# Antibody mutations against a plasmid stabilization protein

The target is a plasmid stabilization protein from Pseudomonadota, possibly a single domain of it.

Target sequence: MPRLIVTEGAAKGLERCRRFLSDKDPQVARRAAQAIERQFARLEESPEVGRPFPDLPELRVLIIEFGDSGYVALYRYERADDTAYVLAFRHQKEAGY

The site spans the target's N-terminus, strand segments near both ends of its chain, and neighboring helices. The binder is an antibody Fv, with its heavy and light chains each numbered sequentially.

Starting design: VH: EVQLVESGGGLVQPGGSLRLSCAASGFTIDKKELSWVRQAPGKGLEWVSVITAEGTPKYADSVKGRFTISRHNSKNTLYLQMNSLRAEDTAVYYCARQIGHKIVWGQGTTVTVSS VL: DIVMTQSPSFLSASVGDRVTITCRASQGISKYLAWYQQKPGKAPKLLIYAASKLQSGVPSRFSGSGSGTEFTLTISSLQPEDFATYYCQQSSLGPTWTFGQGTKLEIK

Backbone model:
């Protein structure tokens, strides 16, 4: 079973998203956290489920639907460690990857 | 077969230095996550340090600034440089590698810090 | 800075007993918890990973449950070889590990 590691870059993105929702509605923040957790669990079963990143094929993107929008997780699966490394995390409407 | 063999333990005075080695076989250590864990006599397991797959070292607060983890790819060996040793650093030191949710442990090497 | 707290620290039981050991995390760690068995002079042995998944070669009398902050290890019918110290370990969503203080299980 693959291991899941959230790197510092992804942890900052997750905290930013959590704080944004929690400031508006703590119950919505809890539901978003559950949706994220469910989708991260997919990486522990099928680490290649994400779409390949266009310019860096070793990287993958996991799309997490929530409400009218969602989140994007950038990750890499390392076979030798049987570990998926989540490298960055953002809301879909944020600028970036 | 993945194996880890620690060496370099011994008796050292407080304030002294010691370098532990972990020789790896059955895999190459380049770009691998590798860890040190210690266990003081009669006490529990304590995580000490990790070097990440990207090469970033991380340390427990109890050893920050005194211990340095590194790997030497051509020797296929992980190191722990221990400086400014204290009596509370006395322990069996294990080298460990995590593959998925499994940890492969070495047999340990004993460090004793005593006058 | 996730602190893992095991309960009890010491447990005396008889062969055939059902034994339960608990582990509490200071923050939510989802299911990223493992249980280890350690006998004197030996490296720790993995029993349970991902809170509830049995490691290959581990007897089915061992089981794990829990998520979030509360986790349990259960031995359904204690055998003589099960007298050891048990540790919970979190690897959370980062590369650092934290161990519980251990539960020493002794024969009554």
């Amino acid at each position: 079973m693959p291991r899941l590691i959230v790197t510092e870059g992804a942890a900052k993105g997750l905290e930013r998203c959590r704080r944004f929702l929690s400031d508006k509605d703590p119950q919505v923040a809890r539901r978003a956290a559950q949706a994220i957790e469910r989708q991260f669990a997919r990486l522990e079963e099928s680490p290649e489920v994400g779409r390949p990143f266009p310019d860096l094929p070793e990287l993958r993107v996991l799309i997490i639907e929530f409400g009218d929008s969602g989140y994007v997780a950038l990750y890499r699966y390392e076979r030798a460690d049987d570990t998926a490394y989540v490298l960055a995390f953002r809301h879909q409407k944020e600028a970036g990857y | 077969e993945v194996q880890l063999v620690e060496s370099g333990g011994g008796l050292v005075q407080p304030g002294g230095s010691l370098r532990l080695s972990c020789a790896a076989s059955g895999f190459t250590i380049d770009k691998k996550e590798l860890s040190w864990v210690r266990q003081a006599p009669g006490k529990g397991l304590e995580w000490v340090s990790v070097i990440t797959a990207e090469g970033t070292p991380k340390y427990a607060d109890s050893v920050k600034g005194r211990f340095t983890i590194s790997r030497h790819n051509s020797k296929n060996t992980l190191y722990l440089q221990m400086n400014s040793l204290r009596a509370e650093d006395t322990a069996v030191y294990y080298c460990a590698r995590q593959i998925g949710h499994k940890i492969v442990w070495g047999q340990g090497t004993t460090v004793t810090v005593s006058s | 800075d996730i602190v893992m707290t095991q309960s009890p620290s010491f447990l005396s039981a008889s062969v055939g007993d059902r034994v339960t050991i608990t582990c509490r995390a200071s923050q939510g760690i989802s299911k990223y918890l493992a249980w280890y068995q350690q006998k004197p002079g030996k490296a720790p042995k993995l029993l349970i990973y991902a809170a509830s998944k049995l490691q290959s070669g581990v007897p089915s009398r061992f089981s794990g449950s829990g998520s979030g902050t509360e986790f349990t290890l259960t031995i359904s019918s204690l055998q003589p070889e099960d007298f050891a110290t048990y540790y919970c370990q979190q690897s959370s969503l980062g590369p650092t590990w934290t161990f519980g203080q251990g539960t020493k299980l002794e024969i009554k």

All structures and binding effects here are computed, and none is measured in a laboratory. Each mutant is compared with the incumbent, the best design so far.

## Mutant 1

Problem: What does heavy E54T do in CDR-H2?

Solution: It is expected to hurt. Threonine removes a negative charge and shortens the side chain. Neither the starting design nor this mutant docks reliably, so no contact explains the decline.

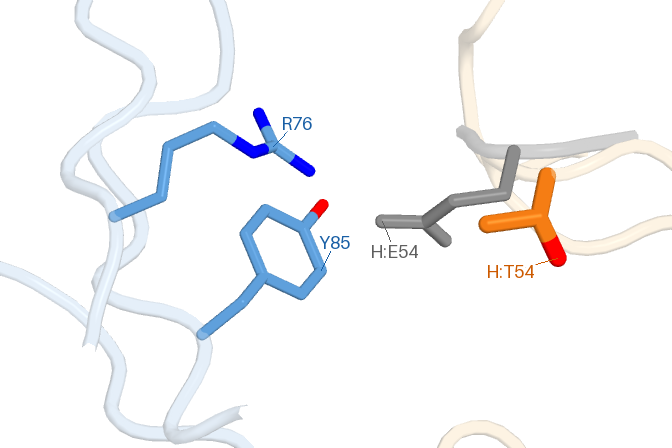
Heavy E54T is shown with target Arg76 and Tyr85, with the old side chain gray, the new one orange and target residues blue. In every panel, a dashed line is a polar contact in that particular model; some don't hold up in repeat predictions, and the text doesn't count them.

## Mutant 2

Problem: How does light P95E fare in CDR-L3?

Solution: It is predicted to be harmless, with no real gain. Light Pro95 has no dependable placement, whereas Glu95 rests against target Ile5. A nonpolar partner offers nothing to glutamate's charge, which may limit the benefit. The incumbent stays.

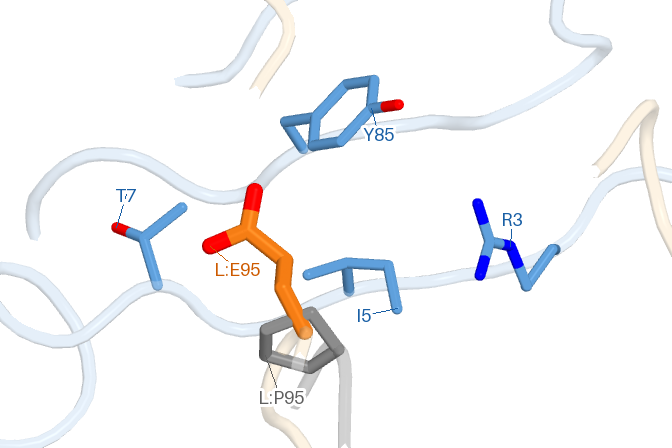
Light P95E is shown with target Arg3, Ile5, Thr7 and Tyr85.

## Mutant 3

Problem: What follows from heavy E33F in CDR-H1, light Y32F in CDR-L1 and light S92D in CDR-L3?

Solution: The mutant underperforms in silico. An acid becomes aromatic, a tyrosine loses its hydroxyl, and a serine becomes acidic. Docking remains uncertain, and no mutation can be blamed alone.

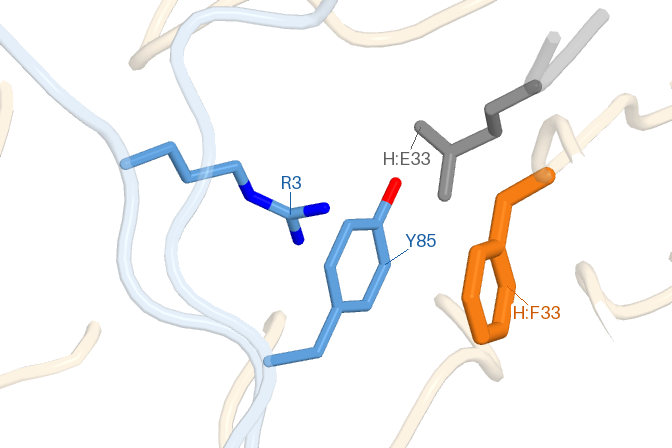
Heavy E33F is shown with target Arg3 and Tyr85.

## Mutant 4

Problem: Consider heavy H101D in CDR-H3 with light Y49W in the framework. How do they compare?

Solution: The pair is computed to be unfavorable. It replaces an imidazole with a carboxylate and enlarges an aromatic side chain. With no trustworthy pose, the cause is unresolved.

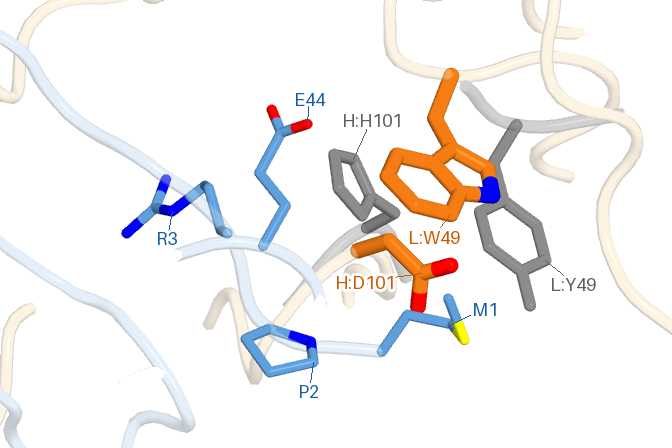
Heavy H101D and light Y49W are shown with target Met1, Pro2, Arg3 and Glu44.

## Mutant 5

Problem: What happens with heavy K32V and E33K in CDR-H1, plus heavy Q98N in CDR-H3?

Solution: The mutant comes out behind in the prediction. CDR-H1 loses an acid and has its positive charge moved along one position, while a CDR-H3 amide shortens. Contacts remain too uncertain to say why.

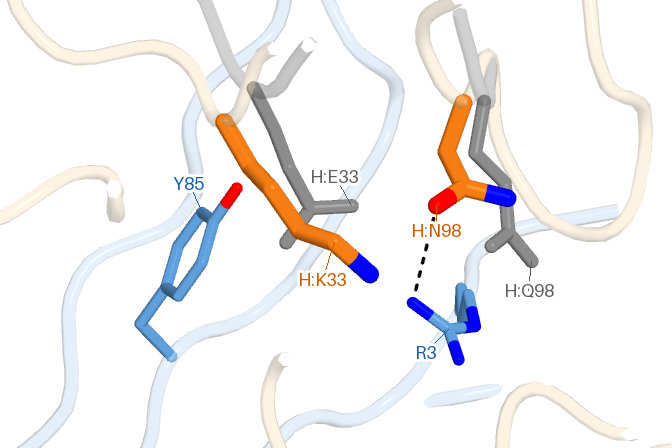
Heavy E33K and Q98N are shown with target Arg3 and Tyr85.

## Mutant 6

Problem: How do heavy K31D in CDR-H1 and heavy A53P and E54G in CDR-H2 perform?

Solution: Together they are predicted to be harmful. They reverse one charge, remove another and alter backbone flexibility, without establishing a credible docking position.

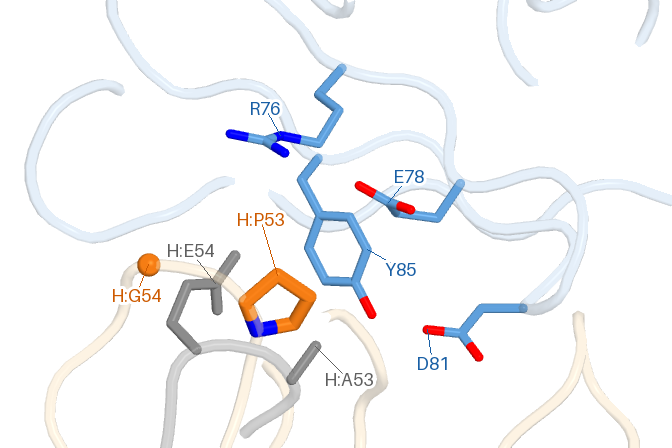
Heavy A53P and E54G are shown with target Arg76, Glu78, Asp81 and Tyr85.

## Mutant 7

Problem: What is the effect of heavy A53L in CDR-H2 with light S91T in CDR-L3?

Solution: The mutant comes out about level in the prediction. Both side chains grow without changing charge, and the binder's placement stays unsettled. The incumbent is retained.

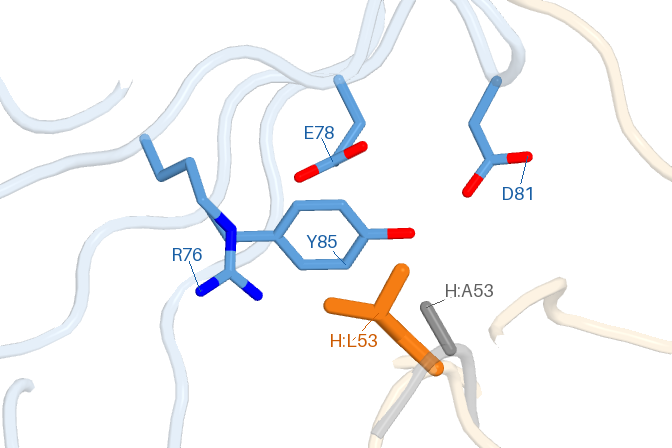
Heavy A53L is shown with target Arg76, Glu78, Asp81 and Tyr85.

## Mutant 8

Problem: What do heavy R97N and G100D in CDR-H3 do alongside light P95K in CDR-L3?

Solution: They are expected to hurt. CDR-H3 becomes more negative and loses a flexible glycine, while CDR-L3 gains a positive charge. No dependable interface emerges to explain the result.

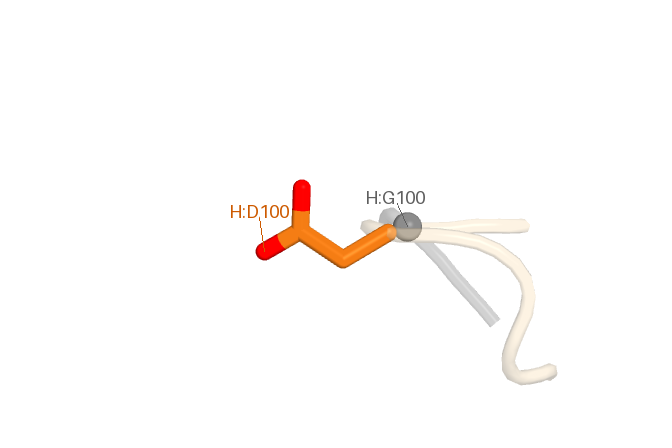
Heavy G100D is shown with the old binder laid onto the new pose and no target residue close enough to draw.

## Mutant 9

Problem: How does heavy G100L in CDR-H3 combine with light Y32W in CDR-L1?

Solution: This mutant underperforms in silico. Both mutations add hydrophobic bulk, but the pose is too doubtful to reveal whether crowding is responsible.

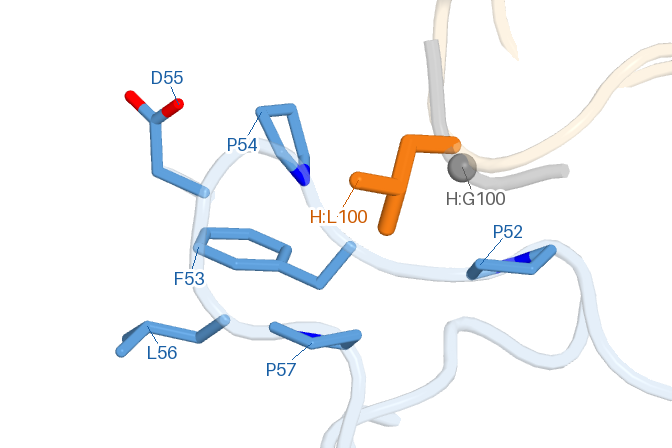
Heavy G100L is shown near target residues Pro52 through Pro57, with the old binder laid onto the new pose.

## Mutant 10

Problem: What results from heavy R97I in CDR-H3 with light L93V and P95V in CDR-L3?

Solution: The combination is computed to be unfavorable. All the new residues are nonpolar and beta-branched, which restricts backbone shape. The binder still lacks a convincing pose, leaving the reason open.

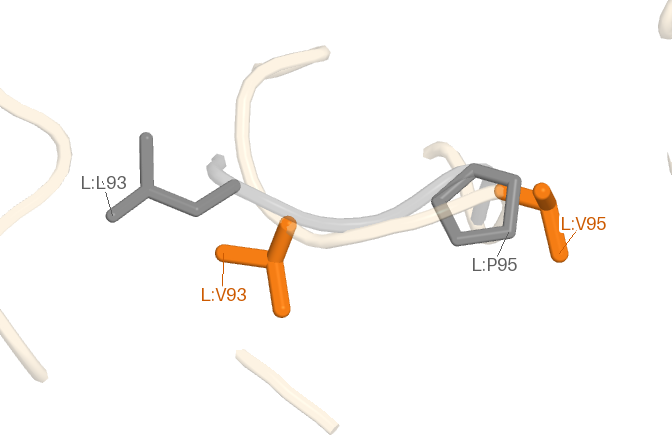
Light L93V and P95V are shown with the old binder laid onto the new pose and no target residue within drawing range.

## Mutant 11

Problem: How do heavy I99T in CDR-H3, light Y32L in CDR-L1 and light L93I in CDR-L3 fare?

Solution: They come out behind in the prediction. The mutations add a hydroxyl, remove an aromatic ring and move a branch point, respectively. No reliable contacts account for this, and the starting design remains the incumbent.

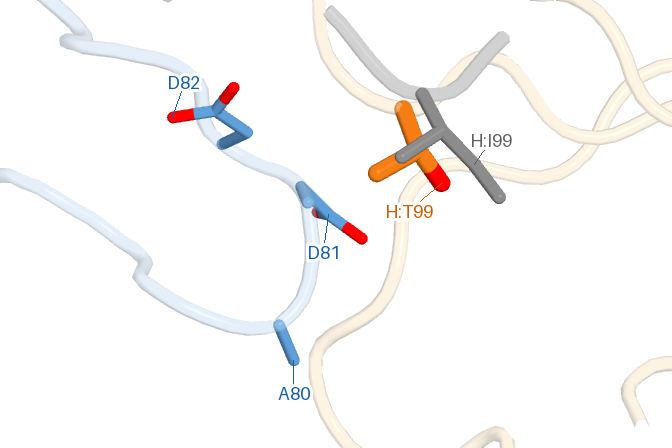
Heavy I99T is shown with target Ala80, Asp81 and Asp82.

## Mutant 12

Problem: What do heavy K32H in CDR-H1 and heavy Q98P in CDR-H3 do?

Solution: The pair is expected to help, and it becomes the incumbent. Where docking was uncertain, heavy His32 now hydrogen-bonds to and lies against target Asp81, while heavy Pro98 packs against target Arg3.

Histidine can donate a hydrogen bond to a carboxylate from a less mobile side chain than lysine's. Proline may steady CDR-H3 while offering a nonpolar surface. Either mutation could supply the gain.

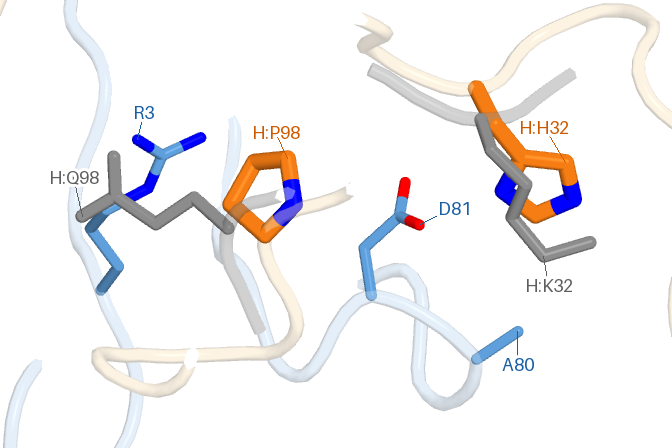
Heavy K32H and Q98P are shown with target Arg3, Ala80 and Asp81.

## Mutant 13

Problem: What comes of heavy K31R in CDR-H1, light Y32F in CDR-L1 and light Y49R in the framework?

Solution: The mutant falls far behind in the prediction. In the incumbent, heavy Lys31 grazes target Asp81, light Tyr32 hydrogen-bonds to target Glu44, and light Tyr49 rests on target Met1. After mutation, the pose is no longer credible.

Phenylalanine lacks tyrosine's hydrogen-bonding hydroxyl, and arginine may suit the nonpolar methionine poorly. These are plausible costs, but neither is isolated. The mutations are dropped.

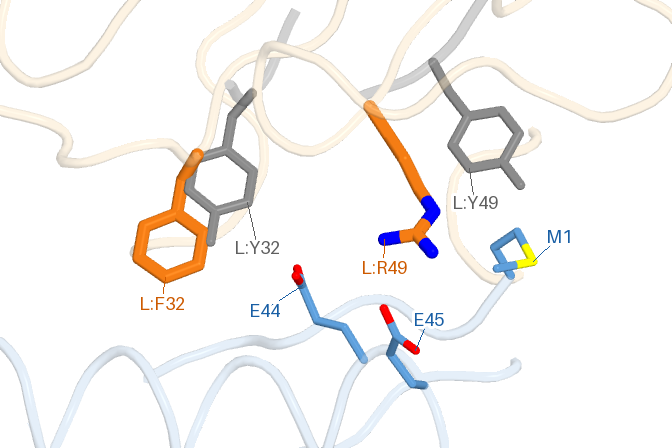
Light Y49R and Y32F are shown with target Met1, Glu44 and Glu45.

## Mutant 14

Problem: How does heavy H32R in CDR-H1 perform with light S91D and L93P in CDR-L3?

Solution: The mutant outperforms the incumbent in silico and replaces it. Heavy Arg32 exchanges histidine's contacts with target Asp81 for salt bridges to target Glu78 and Asp81. Light Asp91 forms a salt bridge with target Arg3, where serine had no consistent partner.

Light Pro93 keeps leucine's packing on target Leu4 and its backbone hydrogen bond with target Val6, but loses the packing on Val6. Elsewhere, heavy Glu54 gains contact with target Thr7.

Charge matching probably contributes, with arginine's broad guanidinium group well suited to spanning neighboring acids. The credit, however, belongs to the whole set.

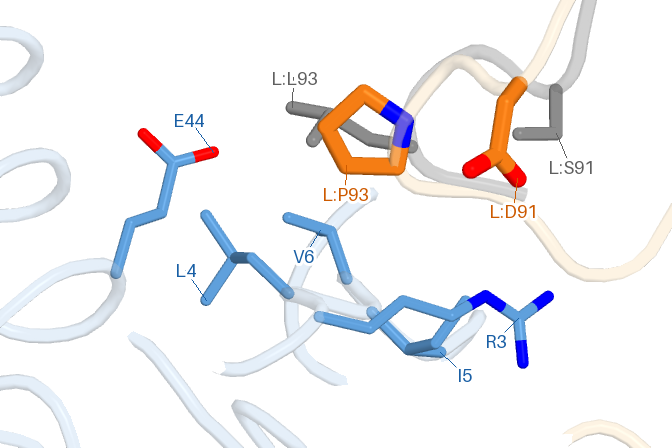
Light L93P and S91D are shown with target Arg3, Leu4, Ile5, Val6 and Glu44.

## Mutant 15

Problem: What does light S92Y do in CDR-L3?

Solution: It is computed to be strongly favorable and is carried forward. Light Ser92 has no persistent target contact, whereas Tyr92 packs against target Val6 and Ala11. Its ring plausibly covers a nonpolar patch that serine is too small to cover.

The pose also shifts. Heavy Arg32 gains packing on target Ala80 and Asp81, and heavy Glu33 gains a hydrogen bond to target Tyr85. Heavy Ala53 leaves target Tyr85, heavy Glu54 leaves target Thr7, and light Tyr32 loses its hydrogen bond to target Glu44, so that bond appears dispensable here. This single mutation earns the gain, though part may come through repositioning.

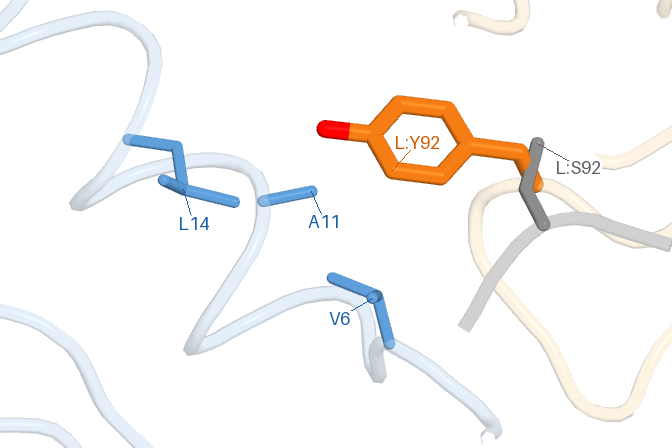
Light S92Y is shown with target Val6, Ala11 and Leu14, with the old binder laid onto the new pose.

## The best design

Mutant 15 is best overall, far ahead of the start in the prediction, with a confidently modelled interface. It carries heavy K32R (by way of histidine) and Q98P, plus light S91D, S92Y and L93P.

Final design: VH: EVQLVESGGGLVQPGGSLRLSCAASGFTIDKRELSWVRQAPGKGLEWVSVITAEGTPKYADSVKGRFTISRHNSKNTLYLQMNSLRAEDTAVYYCARPIGHKIVWGQGTTVTVSS VL: DIVMTQSPSFLSASVGDRVTITCRASQGISKYLAWYQQKPGKAPKLLIYAASKLQSGVPSRFSGSGSGTEFTLTISSLQPEDFATYYCQQDYPGPTWTFGQGTKLEIK

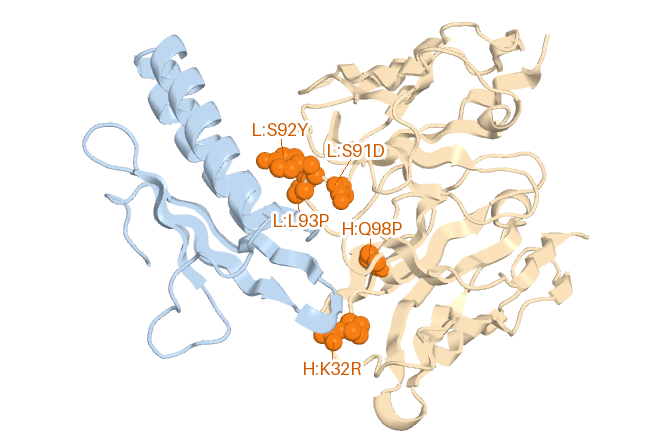
The whole final complex shows the target pale blue, the binder pale orange and side chains that differ from the start as orange spheres.

## What this target wants

The predictions favor positive side chains facing the target's acids. Heavy Arg32 pairs with target Glu78 and Asp81, heavy Arg97 with target Asp81, and light Lys31 and Lys53 with target Glu44. Heavy Ile99 also packs against target Asp81, and heavy Gly100 bonds to its backbone.

Target Arg3 suits an acid with packing around it. Heavy Glu33 supplies the salt bridge, while heavy Pro98 and His101 lie alongside. Light Asp91's salt bridge is not evident in the final model, so its continuing value is uncertain.

The best-isolated preference is for tyrosine at light 92, against target Val6 and Ala11. Around it, light Tyr32 packs on target Val6, light Pro93 on target Glu8 and Ala11, and light Gly94 makes a backbone hydrogen bond with target Val6.

The predictions discourage heavy E54T in the starting design and, strongly, heavy K31R combined with light Y32F and Y49R. Mutants replacing heavy Glu33, Arg97, Ile99, Gly100 or His101 also fall behind, but each carries several mutations and lacks a reliable pose, so preserving those residues is only a tentative preference.